Biochemist: A methionine sits in one of the target's loops, a greasy side chain just beyond an aspartate and an arginine. It belongs to a DUF7480 domain-containing protein from Enterobacterales, and the binder is a 79-residue minibinder.

The target sequence, possibly a single domain, is: MRKYLLAAAVFLLAGCPGPGDRMVPRQSADVVTKGHSVCVVSPLGSEERITAVQINEEQGNALHKTFDDAPVYVARGDCLPVFGFTFSPGKKYSVAYDVKSDSYSSHLVTTEFSTAENASGVISIQPLN

The starting design is: SLLAALPRILEIVMQSRETRQIAQEVQLRDYAARIARRKGHMRDFRHYRRLHLRASRYLARTIRRLFLAHLAIWILEND

Predicted complex (target, then binder):
């Protein structure tokens, strides 16, 4: 009885979010291969533009770039820019873009995926749904 | 024992996907704020600083929430 009451009390304390503690909205992007390259597929609307990018490779390289003074528009379905970042097979990646619009507050476009190498040595994508 | 479990619970929490995703936003906002300050773009700096502080508070609360949840599970499993 005491054990379950103590565990329940601890669990209830864990579930108490505070006001103003919300993250900005996140929107998932699809990731595909195009030839030997990784393509993060743009979900952007016509008035949306990216102003920052962060790419993290598990136990590896990272890219951080901001361009608020030169925002980039990418048509829906086109590849979001990776600014020269090189993806390797057999790694896990986390990519985030900061997106701004004239009509509403900013949000993030994000994706997480693993890479692999097919029998031909070409990079392939394993989404982390 | 409880003393042995606490660092293991913390490691699980720090390696979780939820913690890593929030930490990613914290890093992105921190970097954007630093660059805006360096460039003298003070409106952008205040905006990104606010977002960074909000994400940092959310990260701290998420770590606490996950830690306490794992601790509760440990209590149920260890008489």

How do they meet?

Structural biologist: Every structure and outcome here is a computed prediction, with no experiment behind it. That methionine, M23, touches the binder's second and third helices. The second helix crosses the target's strands, while the third runs from the target's D68 loop to its N-terminal helix.

Biochemist: With that as the working design, what does Y to D at position 48 do?

Structural biologist: Y48, in the third helix, rests against target D68 and hydrogen-bonds to it and K100. The swap is predicted to be tolerated, with no gain, so Y48 stays. The aspartate lies near the target's like-charged D68 and D98, and binder I75 loses touch with target L6. These contacts don't explain why it costs so little.

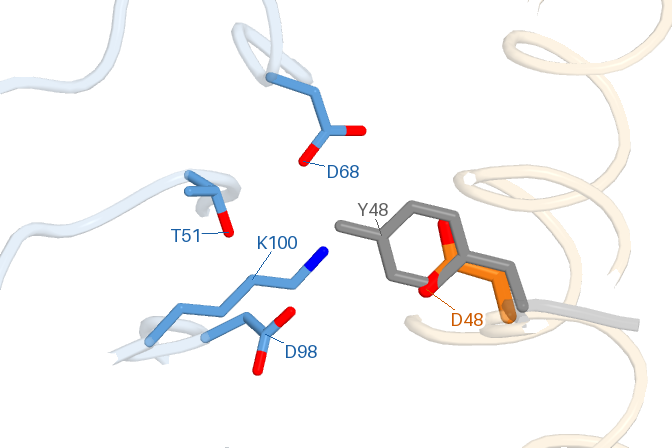
Y to D at position 48, with the old side chain gray, the new one orange, and target T51, D68, D98 and K100 blue. The close-ups each come from a single predicted structure, whose polar contacts are dashed; the text follows the consensus of the predictions, so the two can differ.

Biochemist: And Y to L at position 31?

Structural biologist: Y31, in the second helix, lies along target strand residues H64, K65 and T66. Predicted affinity is far lower, and the mutant cannot be placed reliably. Leucine probably cannot cover that stretch as a broad, flat ring does.

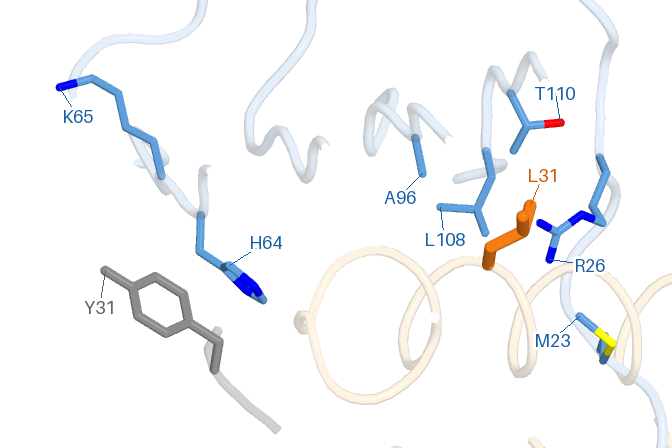
Y to L at position 31, overlaid on the earlier pose, with target residues including H64 and K65.

Biochemist: What about D to A at position 44?

Structural biologist: D44, in the third helix, holds its negative charge close to target D68. Predicted affinity is essentially unchanged. Alanine makes no lasting contact, which suggests that removing the repulsion is not enough by itself.

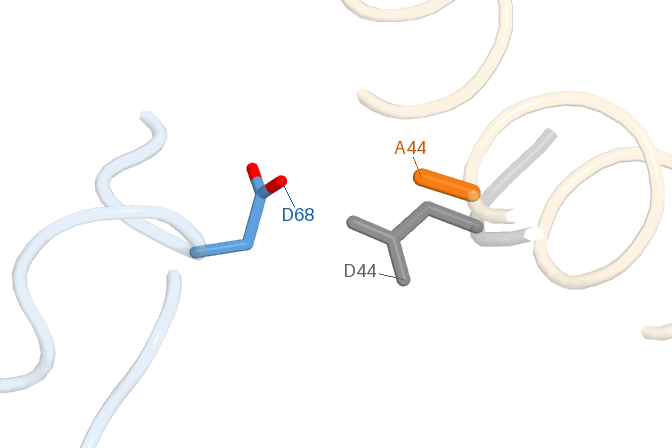
D to A at position 44, beside target D68.

Biochemist: How does A to L at position 69 fare?

Structural biologist: The binder's A69, farther along that helix, only grazes target A14. The predicted effect is neutral. Leucine meets target F11 and A14, while binder R17 reaches target N129, I75 reaches A7, and D79 pairs with K3. The added contact brings no clear benefit, so the swap is left out.

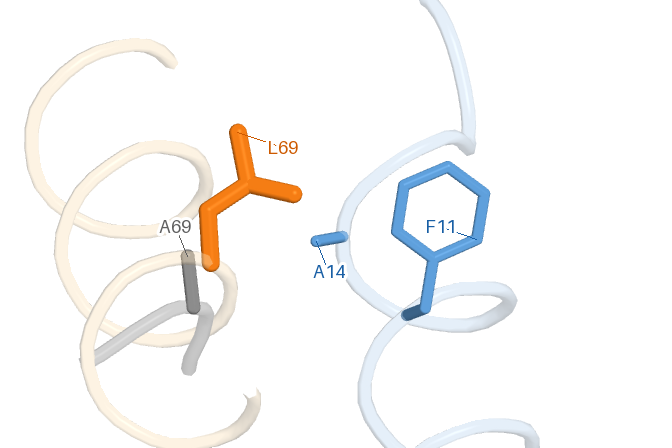
A to L at position 69, with target F11 and A14.

Biochemist: What happens with R to K at position 29?

Structural biologist: R29, in the second helix, forms a salt bridge with D98 on a target strand. This swap is computed to be unfavorable, and no dependable binding arrangement emerges. Since lysine keeps the charge, arginine's longer reach or forked hydrogen-bonding group probably matters.

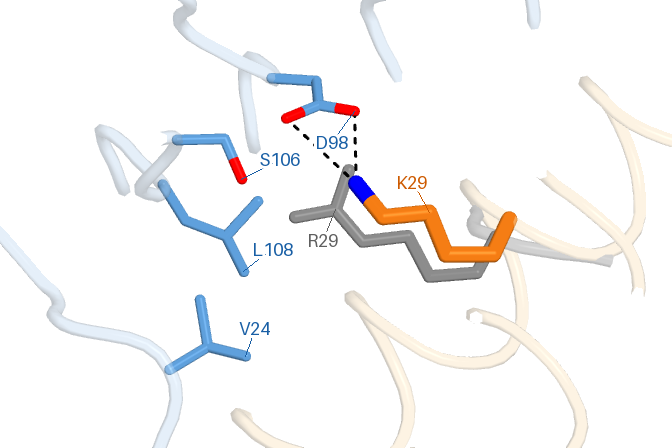
R to K at position 29, with target V24, D98, S106 and L108.

Biochemist: And E to W at position 77?

Structural biologist: E77, near the third helix's end, brushes target K3. Tryptophan is predicted to be tolerated, but no better. It finds no stable partner, so its large ring seems to go unused.

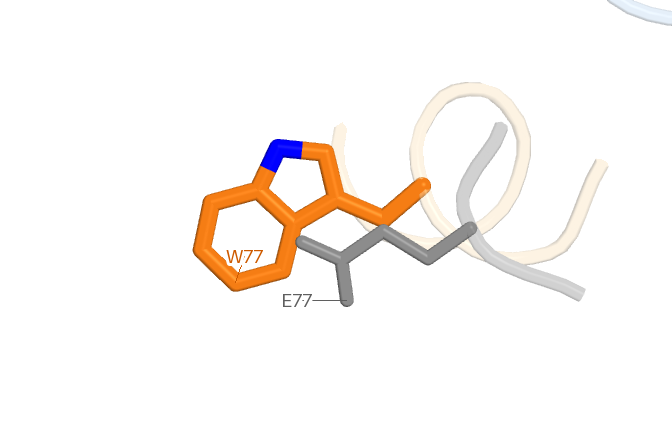
E to W at position 77, with no target residue near enough to draw.

Biochemist: What does R to F at position 65 do?

Structural biologist: R65, also in the third helix, has marginal contact with target A14. Predicted affinity stays about level. The ring settles against A14, binder R61 meets target G18, R17 hydrogen-bonds to the N129 backbone, and D79 pairs with K3. Why these additions yield nothing is unclear.

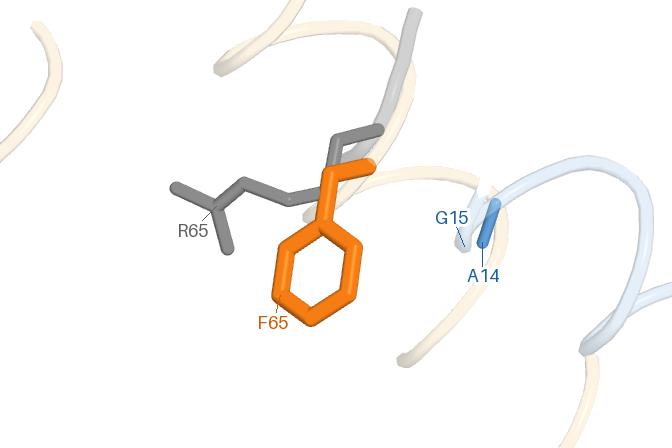
R to F at position 65, near target A14 and G15.

Biochemist: How about D to S at position 79?

Structural biologist: D79, the binder's terminal residue, just skims target K3. The swap is computed to be neutral. Serine lies against K3 with a backbone hydrogen bond, but a chain end may be too mobile to contribute much.

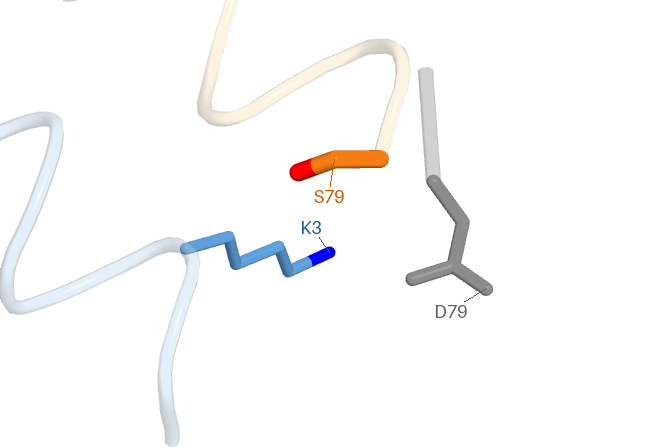
D to S at position 79, beside target K3.

Biochemist: And E to F at position 25?

Structural biologist: E25, in the second helix, nestles against target M23 and L108. The predicted effect is negative, and the mutant's placement is uncertain. Although those neighbors are hydrophobic, a rigid ring may not fit where a slimmer, flexible glutamate does. The starting sequence remains the working design.

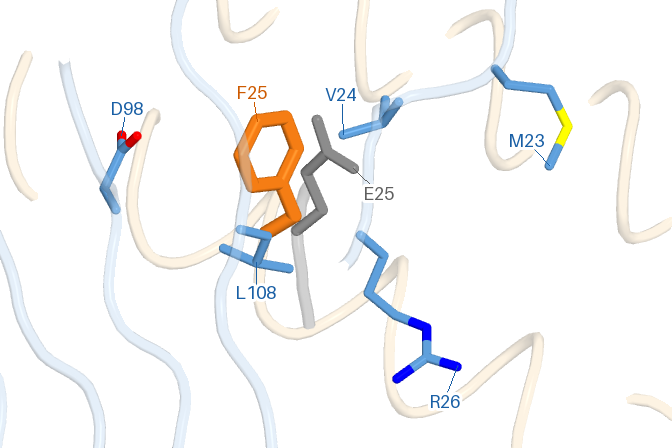
E to F at position 25, with target M23, V24, R26, D98 and L108.

Biochemist: What about D to R at position 44?

Structural biologist: This is again the aspartate beside target D68. The swap is predicted to be strongly advantageous and enters the working design. Arginine lies against D68 and forms a salt bridge with target D69. Binder Q24 also gains a backbone hydrogen bond with target Q54, and D79 pairs with K3. Because alanine made no difference here, the benefit likely comes from actively complementing the acidic loop.

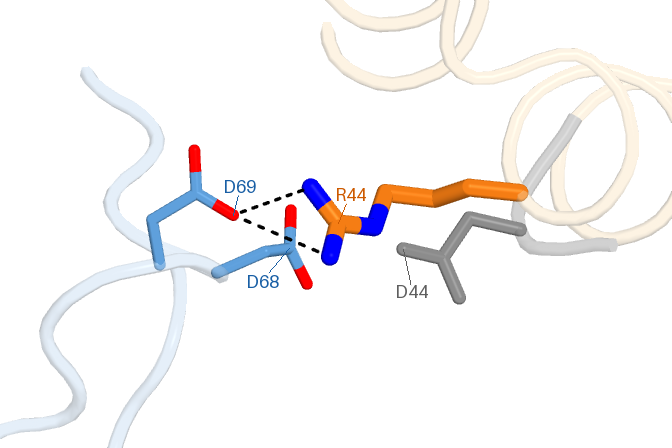
D to R at position 44, with target D68 and D69.

Biochemist: With R44 in place, what does D to A at position 79 do?

Structural biologist: D79 now has that salt bridge to target K3. Predicted affinity hardly moves, and D79 stays. Alanine scarcely reaches K3, so the terminal charge pair appears dispensable.

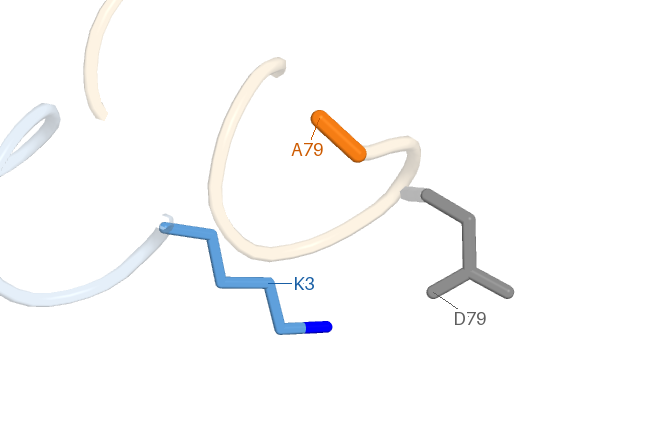
D to A at position 79, near target K3.

Biochemist: And L to A at position 28?

Structural biologist: L28, in the second helix, sits on target strand residues Q54, A96 and D98, with a backbone hydrogen bond to Q54. The swap is computed to be highly unfavorable, leaving no trustworthy pose. Alanine probably leaves a gap where leucine fills the space between helix and sheet.

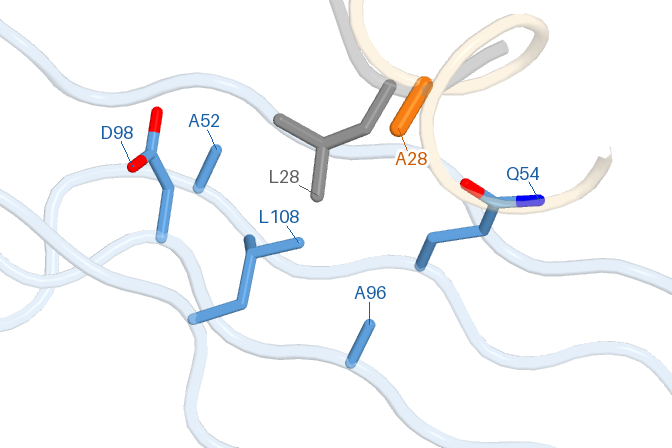
L to A at position 28, with target A52, Q54, A96, D98 and L108.

Biochemist: How does I to Y at position 75 fare?

Structural biologist: I75, late in the third helix, touches target K3, L6 and A7. Tyrosine is predicted to be tolerated, without an advantage that would carry it forward. It touches K3 and makes a backbone hydrogen bond there. Binder L68 loses target V10 and L13, and L71 loses V10, while R65 gains G15. This end seems able to rearrange at little cost.

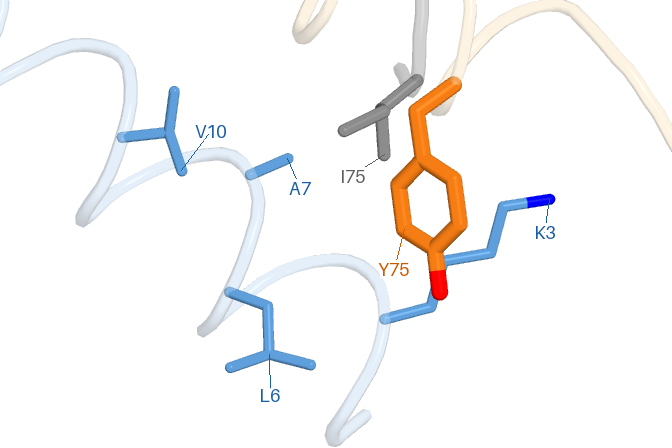
I to Y at position 75, with target K3, L6, A7 and V10.

Biochemist: What happens with R to N at position 44?

Structural biologist: R44 leans on target D68 and pairs with D69. The predicted effect is strongly negative, and the binder has no convincing placement. Asparagine is short and uncharged, so this fits the inference that the loop rewards a long, positive side chain.

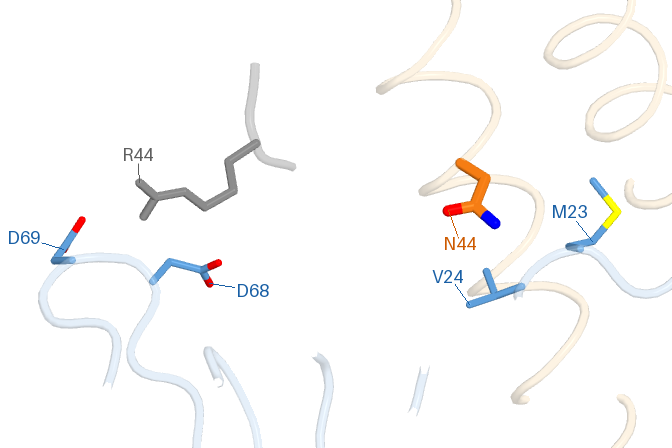
R to N at position 44, overlaid on the earlier pose, with target M23, V24, D68 and D69.

Biochemist: And L to Y at position 28?

Structural biologist: That is the leucine seated on target Q54, A96 and D98. Tyrosine is predicted to be severely damaging, with no reliable structure to inspect. It may be too bulky or too polar. Taken with alanine, it suggests a space closely matched to leucine.

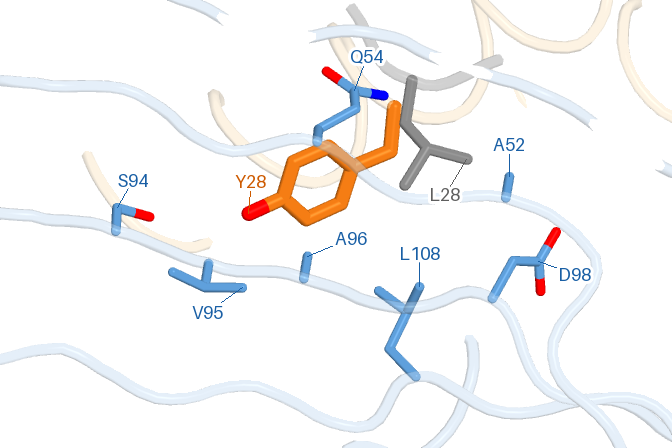
L to Y at position 28, with target residues including Q54, A96 and D98.

Biochemist: What does A to V at position 55 do?

Structural biologist: A55, midway along the third helix, has no persistent target contact. Predicted affinity is higher, and valine joins the working design. It reaches target M23, and binder E25 gains a hydrogen bond to the backbone of target V24. Meanwhile Q24 and L28 lose their backbone hydrogen bonds with target Q54, and L28 leaves A96. The extra hydrophobic bulk may seat the methionine loop better.

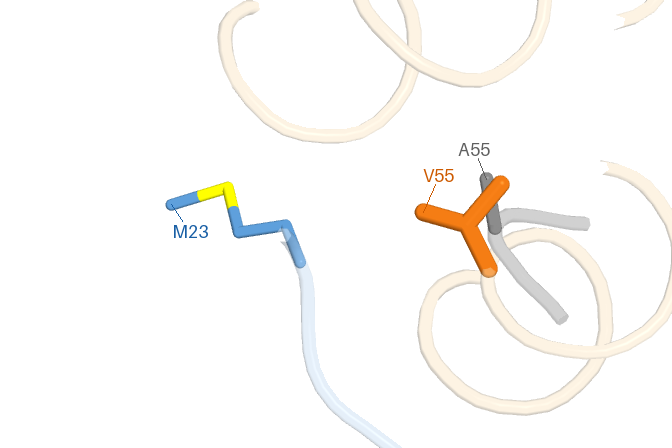
A to V at position 55, beside target M23.

Biochemist: How about Q to E at position 27?

Structural biologist: Q27, in the second helix, now makes only glancing contact with target Q54 and N56. The predicted effect is negligible, so glutamine stays. Glutamate hydrogen-bonds to both, and binder R61 meets target G18. The new bonds may merely repay the cost of taking water away from a charge.

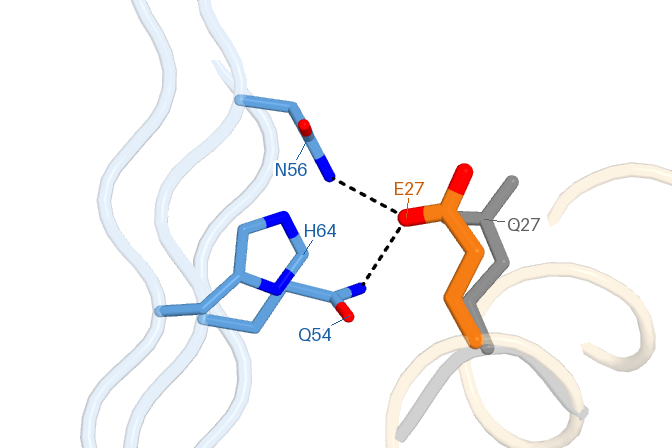
Q to E at position 27, with target Q54, N56 and H64.

Biochemist: And I to A at position 22?

Structural biologist: I22, in the second helix, presses against target M23. The swap is computed to be favorable and is kept. Alanine still touches M23, binder Q21 now does too, and Q24 and L28 recover their backbone hydrogen bonds with target Q54. E25 and V55 lose contact with M23, and I75 with K3. A smaller side chain plausibly lets the helix settle more comfortably against the loop and strands.

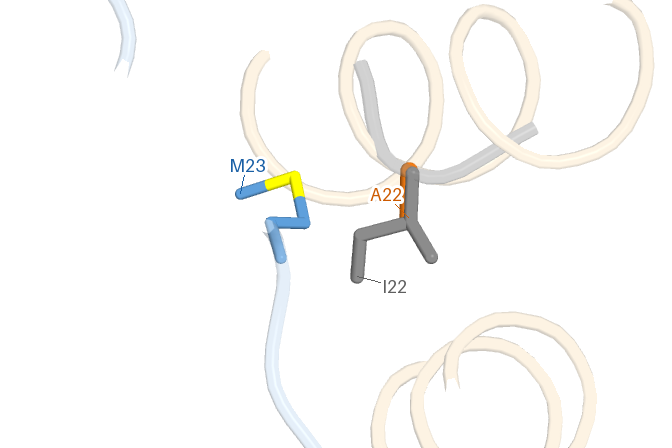
I to A at position 22, beside target M23.

Biochemist: Which design comes out best overall?

Structural biologist: The one combining D to R at position 44, A to V at position 55 and I to A at position 22. Its predicted affinity is far higher than the starting design's, and its interface is modelled with confidence.

Its sequence is: SLLAALPRILEIVMQSRETRQAAQEVQLRDYAARIARRKGHMRRFRHYRRLHLRVSRYLARTIRRLFLAHLAIWILEND

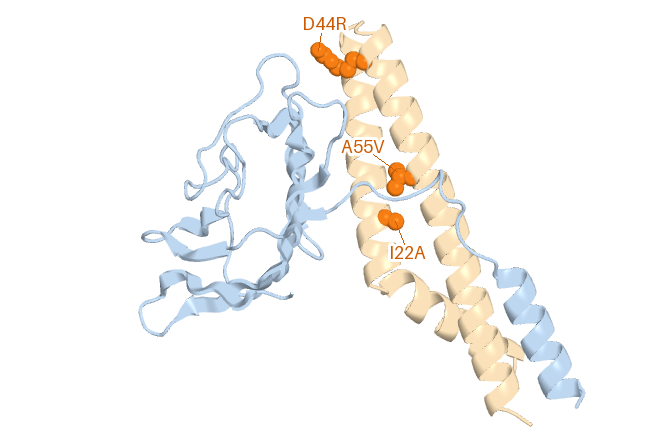
The final complex, with the target pale blue, the binder pale orange, and side chains that differ from the start as orange spheres.

Biochemist: So what does this target want from a binder?

Structural biologist: The predictions favor a helix fitted closely to the target's strands, with leucine at binder position 28, arginine at 29 facing target D98, and tyrosine at 31 along target H64 to T66. They also favor arginine at 44 against the acidic D68 and D69 loop. Around target M23, size seems to matter: a small alanine at binder position 22, glutamate over phenylalanine at 25, and valine at 55, although that valine's direct contact does not persist.

They argue against alanine or tyrosine at 28, lysine at 29, leucine at 31, and short acidic or neutral residues at 44. Binder L68, L71, A72 and L76 cover the target's hydrophobic N-terminal helix, but the swaps around them change predicted affinity little, so an extra contact there is not reason enough to keep a swap.